# An antibody against the loops of a beta flower protein

The antibody covered a stretch of loop on a 4-fold beta flower protein from Gammaproteobacteria, a surface mixing positively charged and hydrophobic side chains. All structures and binding changes here were computed predictions, not observations.

Target: MAETTLFDGSGAPVAYISDDAESNIYLWSGVAVAYIVDSHIYGFNGKHLGWFDQGIAWDEKGHPVGFVRSVCPKMAKLEPLKKLKKLLKLKSLRKLAPLRPLNKRAVSGWSLEEFLKQGAK

Starting antibody Fv: VH: EVQLQQSGAEVVRSGASVKLSCTASGFSISEAVIHWVKQRPEKGLEWIGWINSAGFTSYVPKFQGKATMTADTSSNTAYLQLSSLTSEDTAVYYCNAVEWDGNIMSSYWGQGTLVTVSA VL: DIVMTQSQKFMSTSVGDRVSITCKASQNVNKEFAWYQQKPGQSPKLMIYSASSRYTGVPDRFTGSGSGTDFTLTISNMQSEDLADYFCQQYGSDIVTFGAGTKLELK

Structure prediction before any mutation:
Amino acid sequence: MAETTLFDGSGAPVAYISDDAESNIYLWSGVAVAYIVDSHIYGFNGKHLGWFDQGIAWDEKGHPVGFVRSVCPKMAKLEPLKKLKKLLKLKSLRKLAPLRPLNKRAVSGWSLEEFLKQGAK
Amino acid sequence: EVQLQQSGAEVVRSGASVKLSCTASGFSISEAVIHWVKQRPEKGLEWIGWINSAGFTSYVPKFQGKATMTADTSSNTAYLQLSSLTSEDTAVYYCNAVEWDGNIMSSYWGQGTLVTVSA
Amino acid sequence: DIVMTQSQKFMSTSVGDRVSITCKASQNVNKEFAWYQQKPGQSPKLMIYSASSRYTGVPDRFTGSGSGTDFTLTISNMQSEDLADYFCQQYGSDIVTFGAGTKLELK
């Protein structure tokens, strides 16, 4: 199965969604920092980060923060070679997700890397 | 069977507008970036711009205001509208769908649509 | 805009020859670069993408090389069906640009 790359708003490849059963999100370094369950993005620390649907990662204010290649706002750049995946840390219990806001057009104030690292243990 | 089918040749008056279509079969345009390319007789390839399924676009500056790209994922069709036509707009117009699986590219070309602008 | 320069507008060649077509970008495009072939009355056909990756169905005699600003398409053992126009393209920015083309002709 192909793994899905997440690009930031400048078209840079920042992370990828693994093809594993837990849909872990890895930084290009091989470190998993988040995962997807039922369109919700959670950090390994249990924090709710946002939503993933229509190829877009949405932050908690409803702003787009990350993009698959086909919906990227800039021309997506070539992906580097993936480093070996590092061992997964234990996932903390998920905190309660807030009500989902309306999707907004303006790109998030978060960089995609900073957004994902909010969930790091 | 993957195919991009473009609309038929157009003969239009100077000053008018025309809307060209590009319909995909065998794949979804939601997975692709759609590029439009102009080619006048005995000329090279001239890039107009690209559009993706989220509605993001990029245009070469000379085509801003001349060309408008749209896409309708429900009909699997991309459109190019050309306005305020002049003889300089007489050309063949191609659509090109590009999609990626990792770093592996798939690139599909339509057959081209001839637009002829009459005085 | 990134200007793509193909300094050779025409190249004379013979069947069996090794032919090299060059293209220079005005700015670094890394490997976001492609070669196209076009014959009269036909749509362009992608030959090489990502500077050196051969597109599906393209014969092994076509080789792309280069990175950054200087790129080369090499055709080993040239065949009569390889007589065509060849265009370079960069897609390293939001605005895609093509070179003006190089036409291969028989001597």
């Amino acid at each position: 199965m192909a793994e899905t790359t997440l690009f930031d708003g400048s078209g840079a490849p920042v992370a990828y969604i693994s093809d594993d059963a837990e849909s872990n999100i890895y930084l290009w370094s091989g470190v998993a920092v988040a995962y997807i369950v039922d369109s919700h993005i959670y950090g390994f620390n249990g924090k709710h980060l946002g939503w993933f649907d229509q190829g877009i990662a949405w932050d908690e204010k409803g702003h787009p923060v990350g993009f698959v290649r086909s919906v990227c706002p800039k021309m997506a750049k070539l992906e580097p070679l993936k480093k070996l995946k590092k061992l997964l840390k234990l996932k903390s219990l998920r905190k309660l997700a807030p009500l989902r806001p309306l999707n907004k057009r303006a790109v998030s104030g978060w960089s995609l890397e900073e957004f994902l690292k909010q969930g790091a243990k | 069977e993957v195919q991009l089918q473009q609309s038929g040749a157009e003969v239009v008056r100077s000053g008018a507008s025309v809307k060209l279509s590009c319909t995909a079969s065998g794949f979804s345009i939601s997975e692709a970036v759609i590029h439009w390319v102009k080619q006048r007789p005995e000329k090279g390839l001239e890039w107009i711009g690209w559009i993706n399924s989220a509605g993001f676009t990029s245009y070469v500056p000379k085509f801003q205001g001349k060309a408008t790209m749209t896409a309708d994922t429900s009909s699997n069709t991309a459109y190019l509208q050309l306005s305020s036509l002049t003889s300089e707009d007489t050309a063949v117009y191609y659509c090109n769908a590009v999609e990626w699986d990792g770093n592996i590219m798939s690139s599909y070309w339509g057959q081209g649509t001839l637009v002829t602008v009459s005085a | 805009d990134i200007v793509m320069t193909q300094s050779q507008k025409f190249m004379s060649t013979s069947v069996g020859d090794r032919v090299s077509i060059t293209c220079k970008a005005s700015q670094n495009v890394n490997k976001e670069f492609a070669w196209y072939q076009q014959k009269p009355g036909q749509s362009p056909k992608l030959m090489i993408y990502s500077a050196s990756s051969r597109y599906t169905g393209v014969p092994d005699r076509f080789t792309g090389s280069g990175s950054g600003t200087d790129f080369t398409l090499t055709i080993s053992n040239m065949q009569s069906e390889d007589l065509a126009d060849y265009f370079c393209q960069q897609y390293g920015s939001d605005i895609v640009t093509f070179g003006a083309g190089t036409k291969l002709e028989l001597k």

Numbering runs sequentially along each chain. The starting design served as the first lead.

## 1. Heavy-chain Ser30

We begin with asparagine in place of heavy-chain Ser30, whose backbone hydrogen-bonded to target Ser70. The variant came out far behind in the prediction. No reliable binding arrangement emerged, leaving no contacts to explain why.

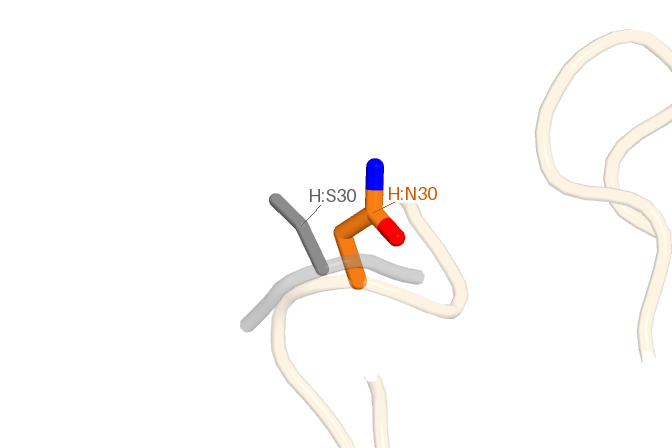
Asparagine (orange) in place of heavy-chain Ser30 (gray), with no target residue (blue in these close-ups) near enough to draw. Throughout, dashed lines are the polar contacts of just the one model drawn; some don't hold up in repeat predictions, and the text doesn't count them.

## 2. Light-chain Glu32

Next came methionine in place of light-chain Glu32, which rested against target Lys77 and Leu78 and hydrogen-bonded to the latter's backbone. Computed binding went down sharply. Methionine kept only the Leu78 packing, and several heavy-chain contacts vanished. A polar group probably helped hold this loop.

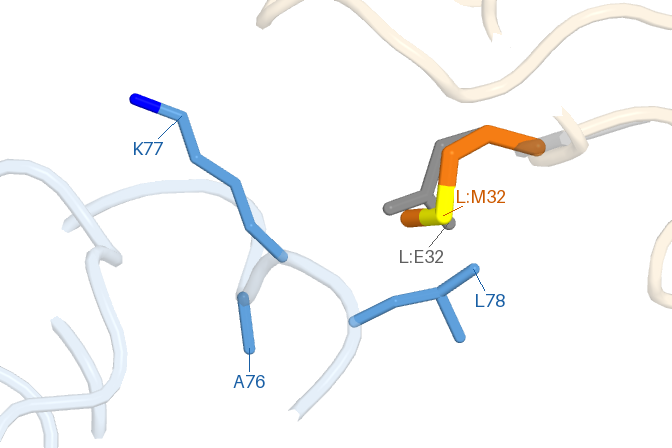
Methionine in place of light-chain Glu32, beside target Lys77 and Leu78.

## 3. Light-chain Ser93

This variant put asparagine in place of light-chain Ser93, which grazed target Met75. The ranking hardly moved, and serine stayed. Asparagine only brushed target Met75 and Lys77, suggesting a peripheral position.

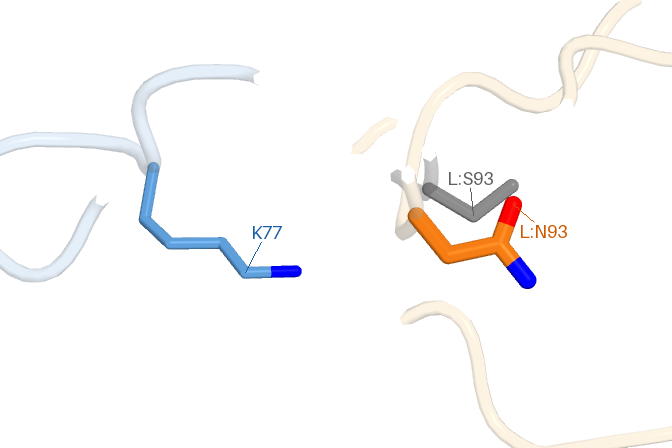
Asparagine in place of light-chain Ser93, near target Lys77.

## 4. Heavy-chain Phe56

Now consider tryptophan in place of heavy-chain Phe56, which lay against target Phe67 and Pro73. The modelled interface improved, making this the current lead. Tryptophan kept Pro73 and traded Phe67 for target Arg105 and Val107, apparently bridging two loops with its larger ring. The backbone of heavy-chain Ala54 gained a hydrogen bond to that arginine, while heavy-chain Ser30 lost its bond.

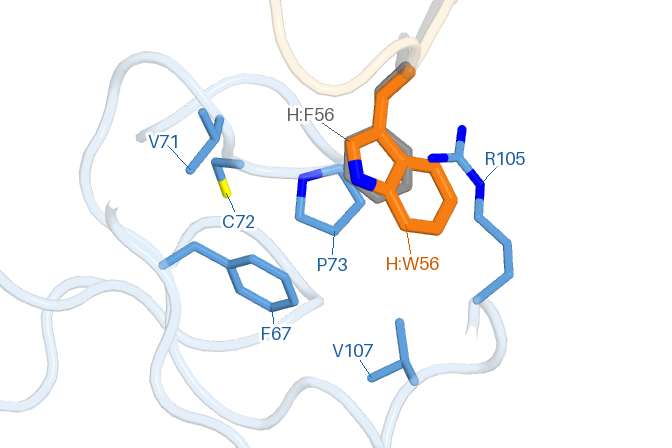
Tryptophan in place of heavy-chain Phe56, among target Phe67, Pro73, Arg105 and Val107.

## 5. Heavy-chain Asn52

Here we had alanine in place of heavy-chain Asn52, which contacted target Ser70 and Val71 and hydrogen-bonded to the Cys72 backbone. It ranked far lower, with no dependable placement on the target. A methyl group cannot make that bond, so an anchor was probably lost.

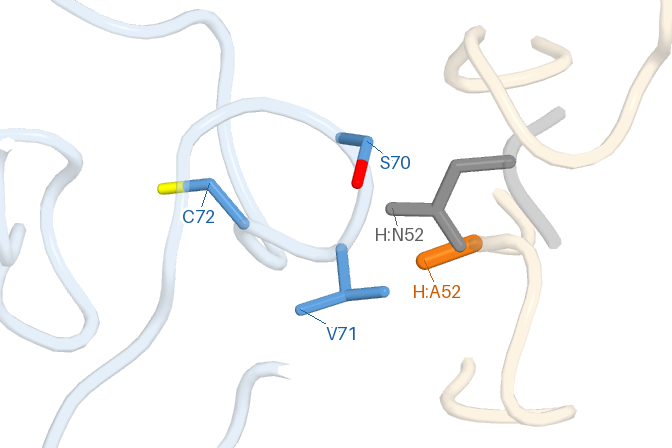
Alanine in place of heavy-chain Asn52, beside target Ser70, Val71 and Cys72.

## 6. Light-chain Gly92

The next change was tyrosine in place of light-chain Gly92, which had no lasting target contact. Computed binding went up, and this became the current lead. Tyrosine lay against target Lys77 and hydrogen-bonded to it through its own backbone. The ring plausibly gave the lysine's long hydrocarbon stem a surface to rest on.

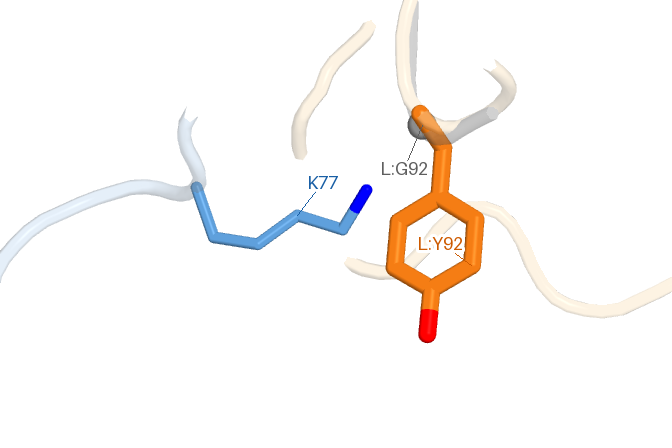
Tyrosine in place of light-chain Gly92, beside target Lys77.

## 7. Heavy-chain Glu31 and Glu99, light-chain Tyr91

This variant combined arginine in place of heavy-chain Glu31, isoleucine in place of heavy-chain Glu99, and phenylalanine in place of light-chain Tyr91. Glu31 skimmed target Ser70, Tyr91 skimmed target Met75, and Glu99 had no steady partner.

It came out ahead in the prediction, and all three changes entered the current lead. Their own contacts were unchanged. Elsewhere, heavy-chain Trp50 gained target Pro73 and heavy-chain Trp56 gained target Cys72, while some contact with target Leu78 disappeared. The effect may have been indirect, and no single change could be credited.

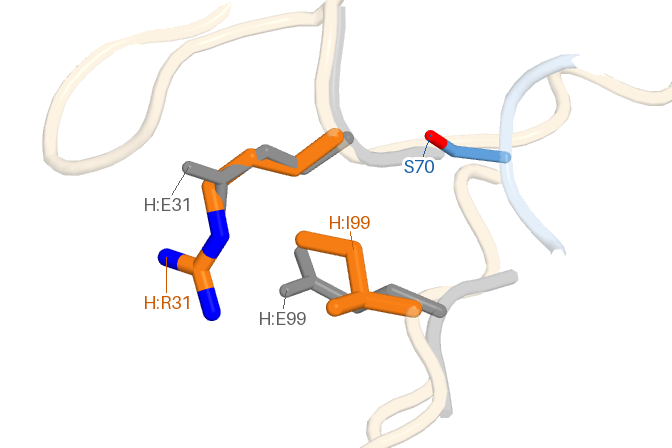
Arginine in place of heavy-chain Glu31 and isoleucine in place of heavy-chain Glu99, with target Ser70.

## 8. Heavy-chain Trp56

Then came methionine in place of heavy-chain Trp56, which spanned target Cys72, Pro73, Arg105 and Val107. The modelled interface deteriorated badly. Methionine held only Pro73, and the backbone bonds from heavy-chain Ala54 and Gly55 to target Arg105 disappeared. Despite new bonds to target Ser70, a slender chain seemed a poor substitute for the broad ring.

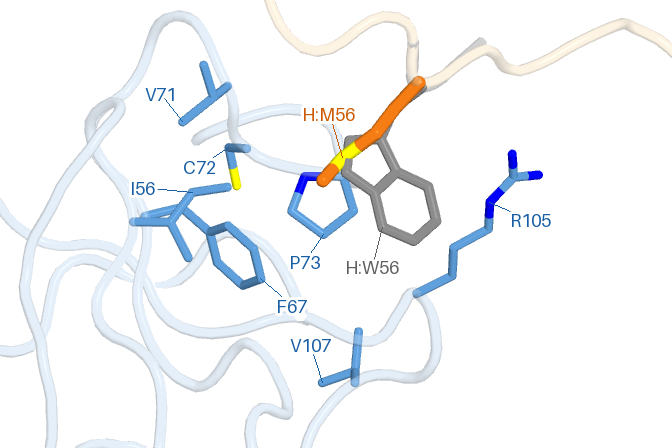
Methionine in place of heavy-chain Trp56, among target Cys72, Pro73, Arg105 and Val107.

## 9. Heavy-chain Trp50, light-chain Phe91 and Asp94

Here were leucine in place of heavy-chain Trp50, tryptophan in place of light-chain Phe91, and leucine in place of light-chain Asp94. Trp50 covered target Pro73 through Met75, and Phe91 grazed Met75. Asp94 formed a salt bridge with target Lys74 and hydrogen-bonded to the Met75 backbone.

The combination was expected to hurt greatly, and no trustworthy complex emerged. Losing both an aromatic platform and a charge pair could explain this, though the effects were inseparable.

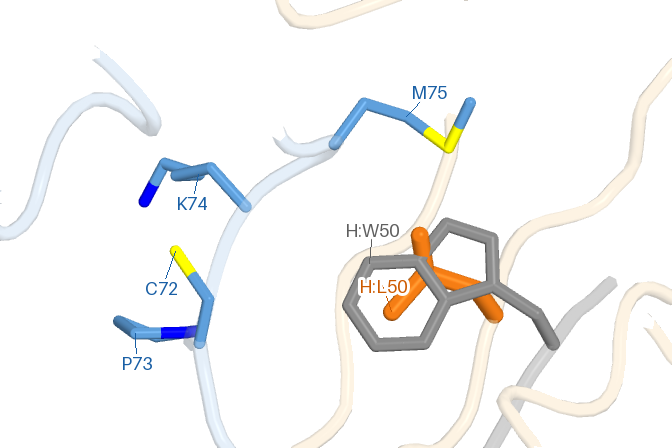
Leucine in place of heavy-chain Trp50, beside target Pro73, Lys74 and Met75.

## 10. Heavy-chain Asn103

We turn to tyrosine in place of heavy-chain Asn103, which touched target Glu79 and hydrogen-bonded to its backbone. Computed binding held about level, so asparagine remained. Tyrosine still touched Glu79 but bonded to the target Pro80 backbone instead, apparently an even trade.

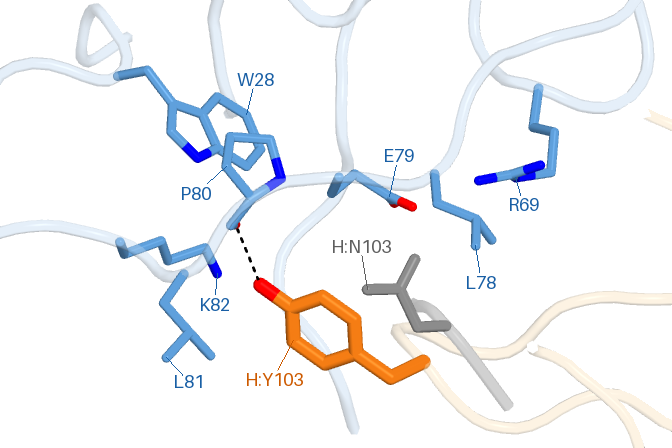
Tyrosine in place of heavy-chain Asn103, near target Glu79 and Pro80.

## 11. Heavy-chain Ser30, Gly55 and Trp100

This heavy-chain variant had asparagine in place of Ser30, tryptophan in place of Gly55, and glutamine in place of Trp100. Ser30 now just brushed target Ser70, Gly55 bonded to target Arg105, and Trp100 lay against target Arg69 and Leu78.

It fell far behind in the prediction. The first two positions kept their contacts, but glutamine lost Leu78, and heavy-chain Asn103 let go of target Glu79. The missing ring may have mattered, although the asparagine change had already ranked far lower alone.

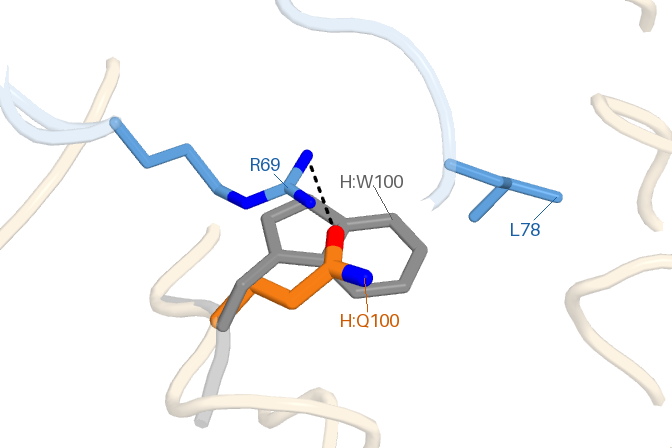
Glutamine in place of heavy-chain Trp100, near target Arg69 and Leu78.

## 12. Heavy-chain Trp56 and Met105, light-chain Glu32

Next were phenylalanine in place of heavy-chain Trp56, isoleucine in place of heavy-chain Met105, and tyrosine in place of light-chain Glu32. Trp56 bridged target Pro73 and Arg105, Met105 had no steady contact, and Glu32 bonded to target Leu78.

The variant ranked lower. Tyrosine preserved the Leu78 bond and isoleucine made no lasting contact, but phenylalanine lost target Cys72, Arg105 and Val107. Backbone bonds to target Arg105 and Lys77 also went. The smaller ring was a plausible contributor.

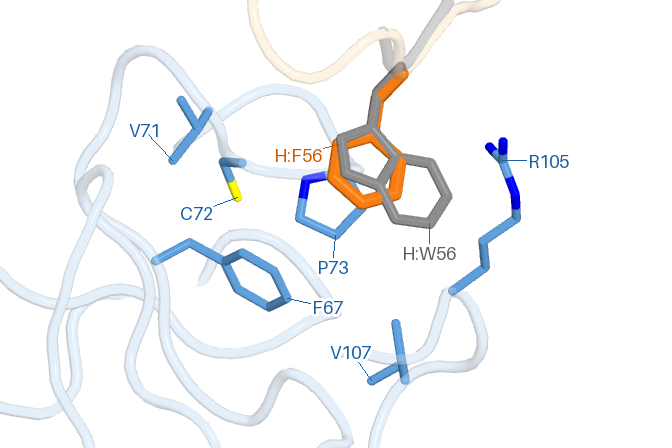
Phenylalanine in place of heavy-chain Trp56, among target Phe67, Pro73, Arg105 and Val107.

## 13. Heavy-chain Trp56, light-chain Phe91 and Tyr92

Phenylalanine in place of heavy-chain Trp56 came here with tyrosine in place of light-chain Phe91 and asparagine in place of light-chain Tyr92. The old residues respectively bridged the target loops, grazed target Met75 and held target Lys77.

Computed binding went down. Tyrosine still grazed Met75, while asparagine kept the backbone bond to Lys77 without the packing. Phenylalanine again missed target Arg105, so both losses may have contributed.

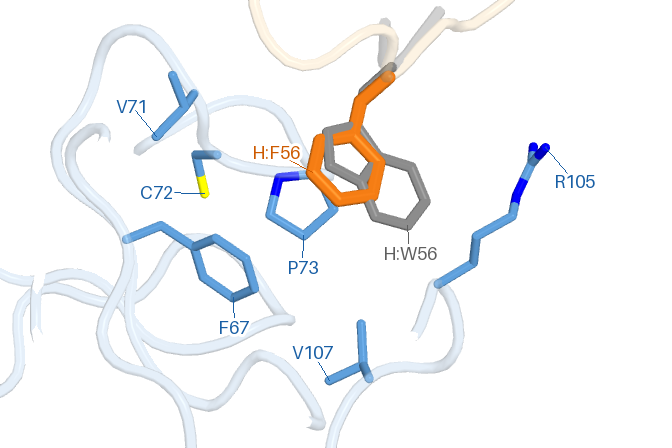
Phenylalanine in place of heavy-chain Trp56, with target Phe67, Pro73 and Arg105.

## 14. Heavy-chain Gly102

This change put glutamate in place of heavy-chain Gly102, which lightly touched target Arg69 and Glu79. The prediction was essentially unchanged, and glycine stayed. Glutamate formed a salt bridge with target Lys82, perhaps too exposed to water to add much.

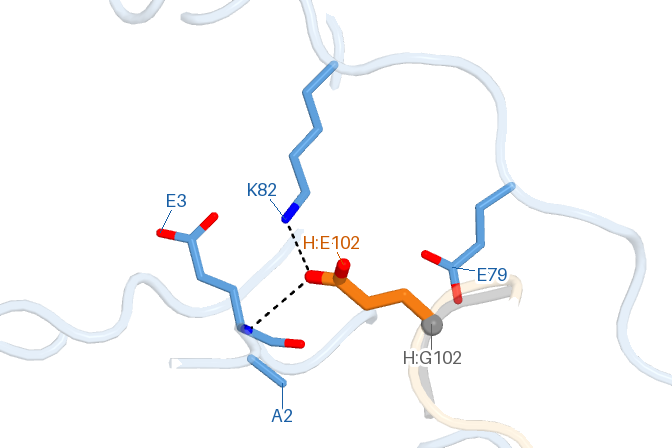
Glutamate in place of heavy-chain Gly102, near target Glu79 and Lys82.

## What the target wanted

Variant 7 was best overall, far ahead of the start in predicted binding, with a confidently modelled interface. It carried heavy-chain Arg31, Trp56 and Ile99, and light-chain Phe91 and Tyr92.

Final antibody Fv: VH: EVQLQQSGAEVVRSGASVKLSCTASGFSISRAVIHWVKQRPEKGLEWIGWINSAGWTSYVPKFQGKATMTADTSSNTAYLQLSSLTSEDTAVYYCNAVIWDGNIMSSYWGQGTLVTVSA VL: DIVMTQSQKFMSTSVGDRVSITCKASQNVNKEFAWYQQKPGQSPKLMIYSASSRYTGVPDRFTGSGSGTDFTLTISNMQSEDLADYFCQQFYSDIVTFGAGTKLELK

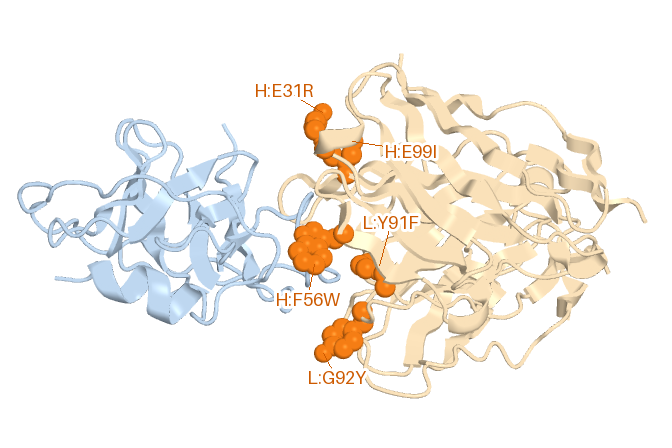
The final complex, target pale blue and antibody pale orange, with side chains differing from the start as orange spheres.

The predictions favored broad rings against these loops: heavy-chain Trp56 between target Pro73 and Arg105, and light-chain Tyr92 along target Lys77. Heavy-chain Trp50 and Trp100 also carried the interface, though neither was changed alone.

They likewise favored polar partners for the target's backbone, with heavy-chain Asn52 at Cys72 and light-chain Glu32 at Leu78. Light-chain Asp94, also never changed alone, supplied a negative charge for target Lys74.

The modelled results argued against shrinking heavy-chain Trp56, making those polar anchors nonpolar, or putting asparagine at heavy-chain position 30.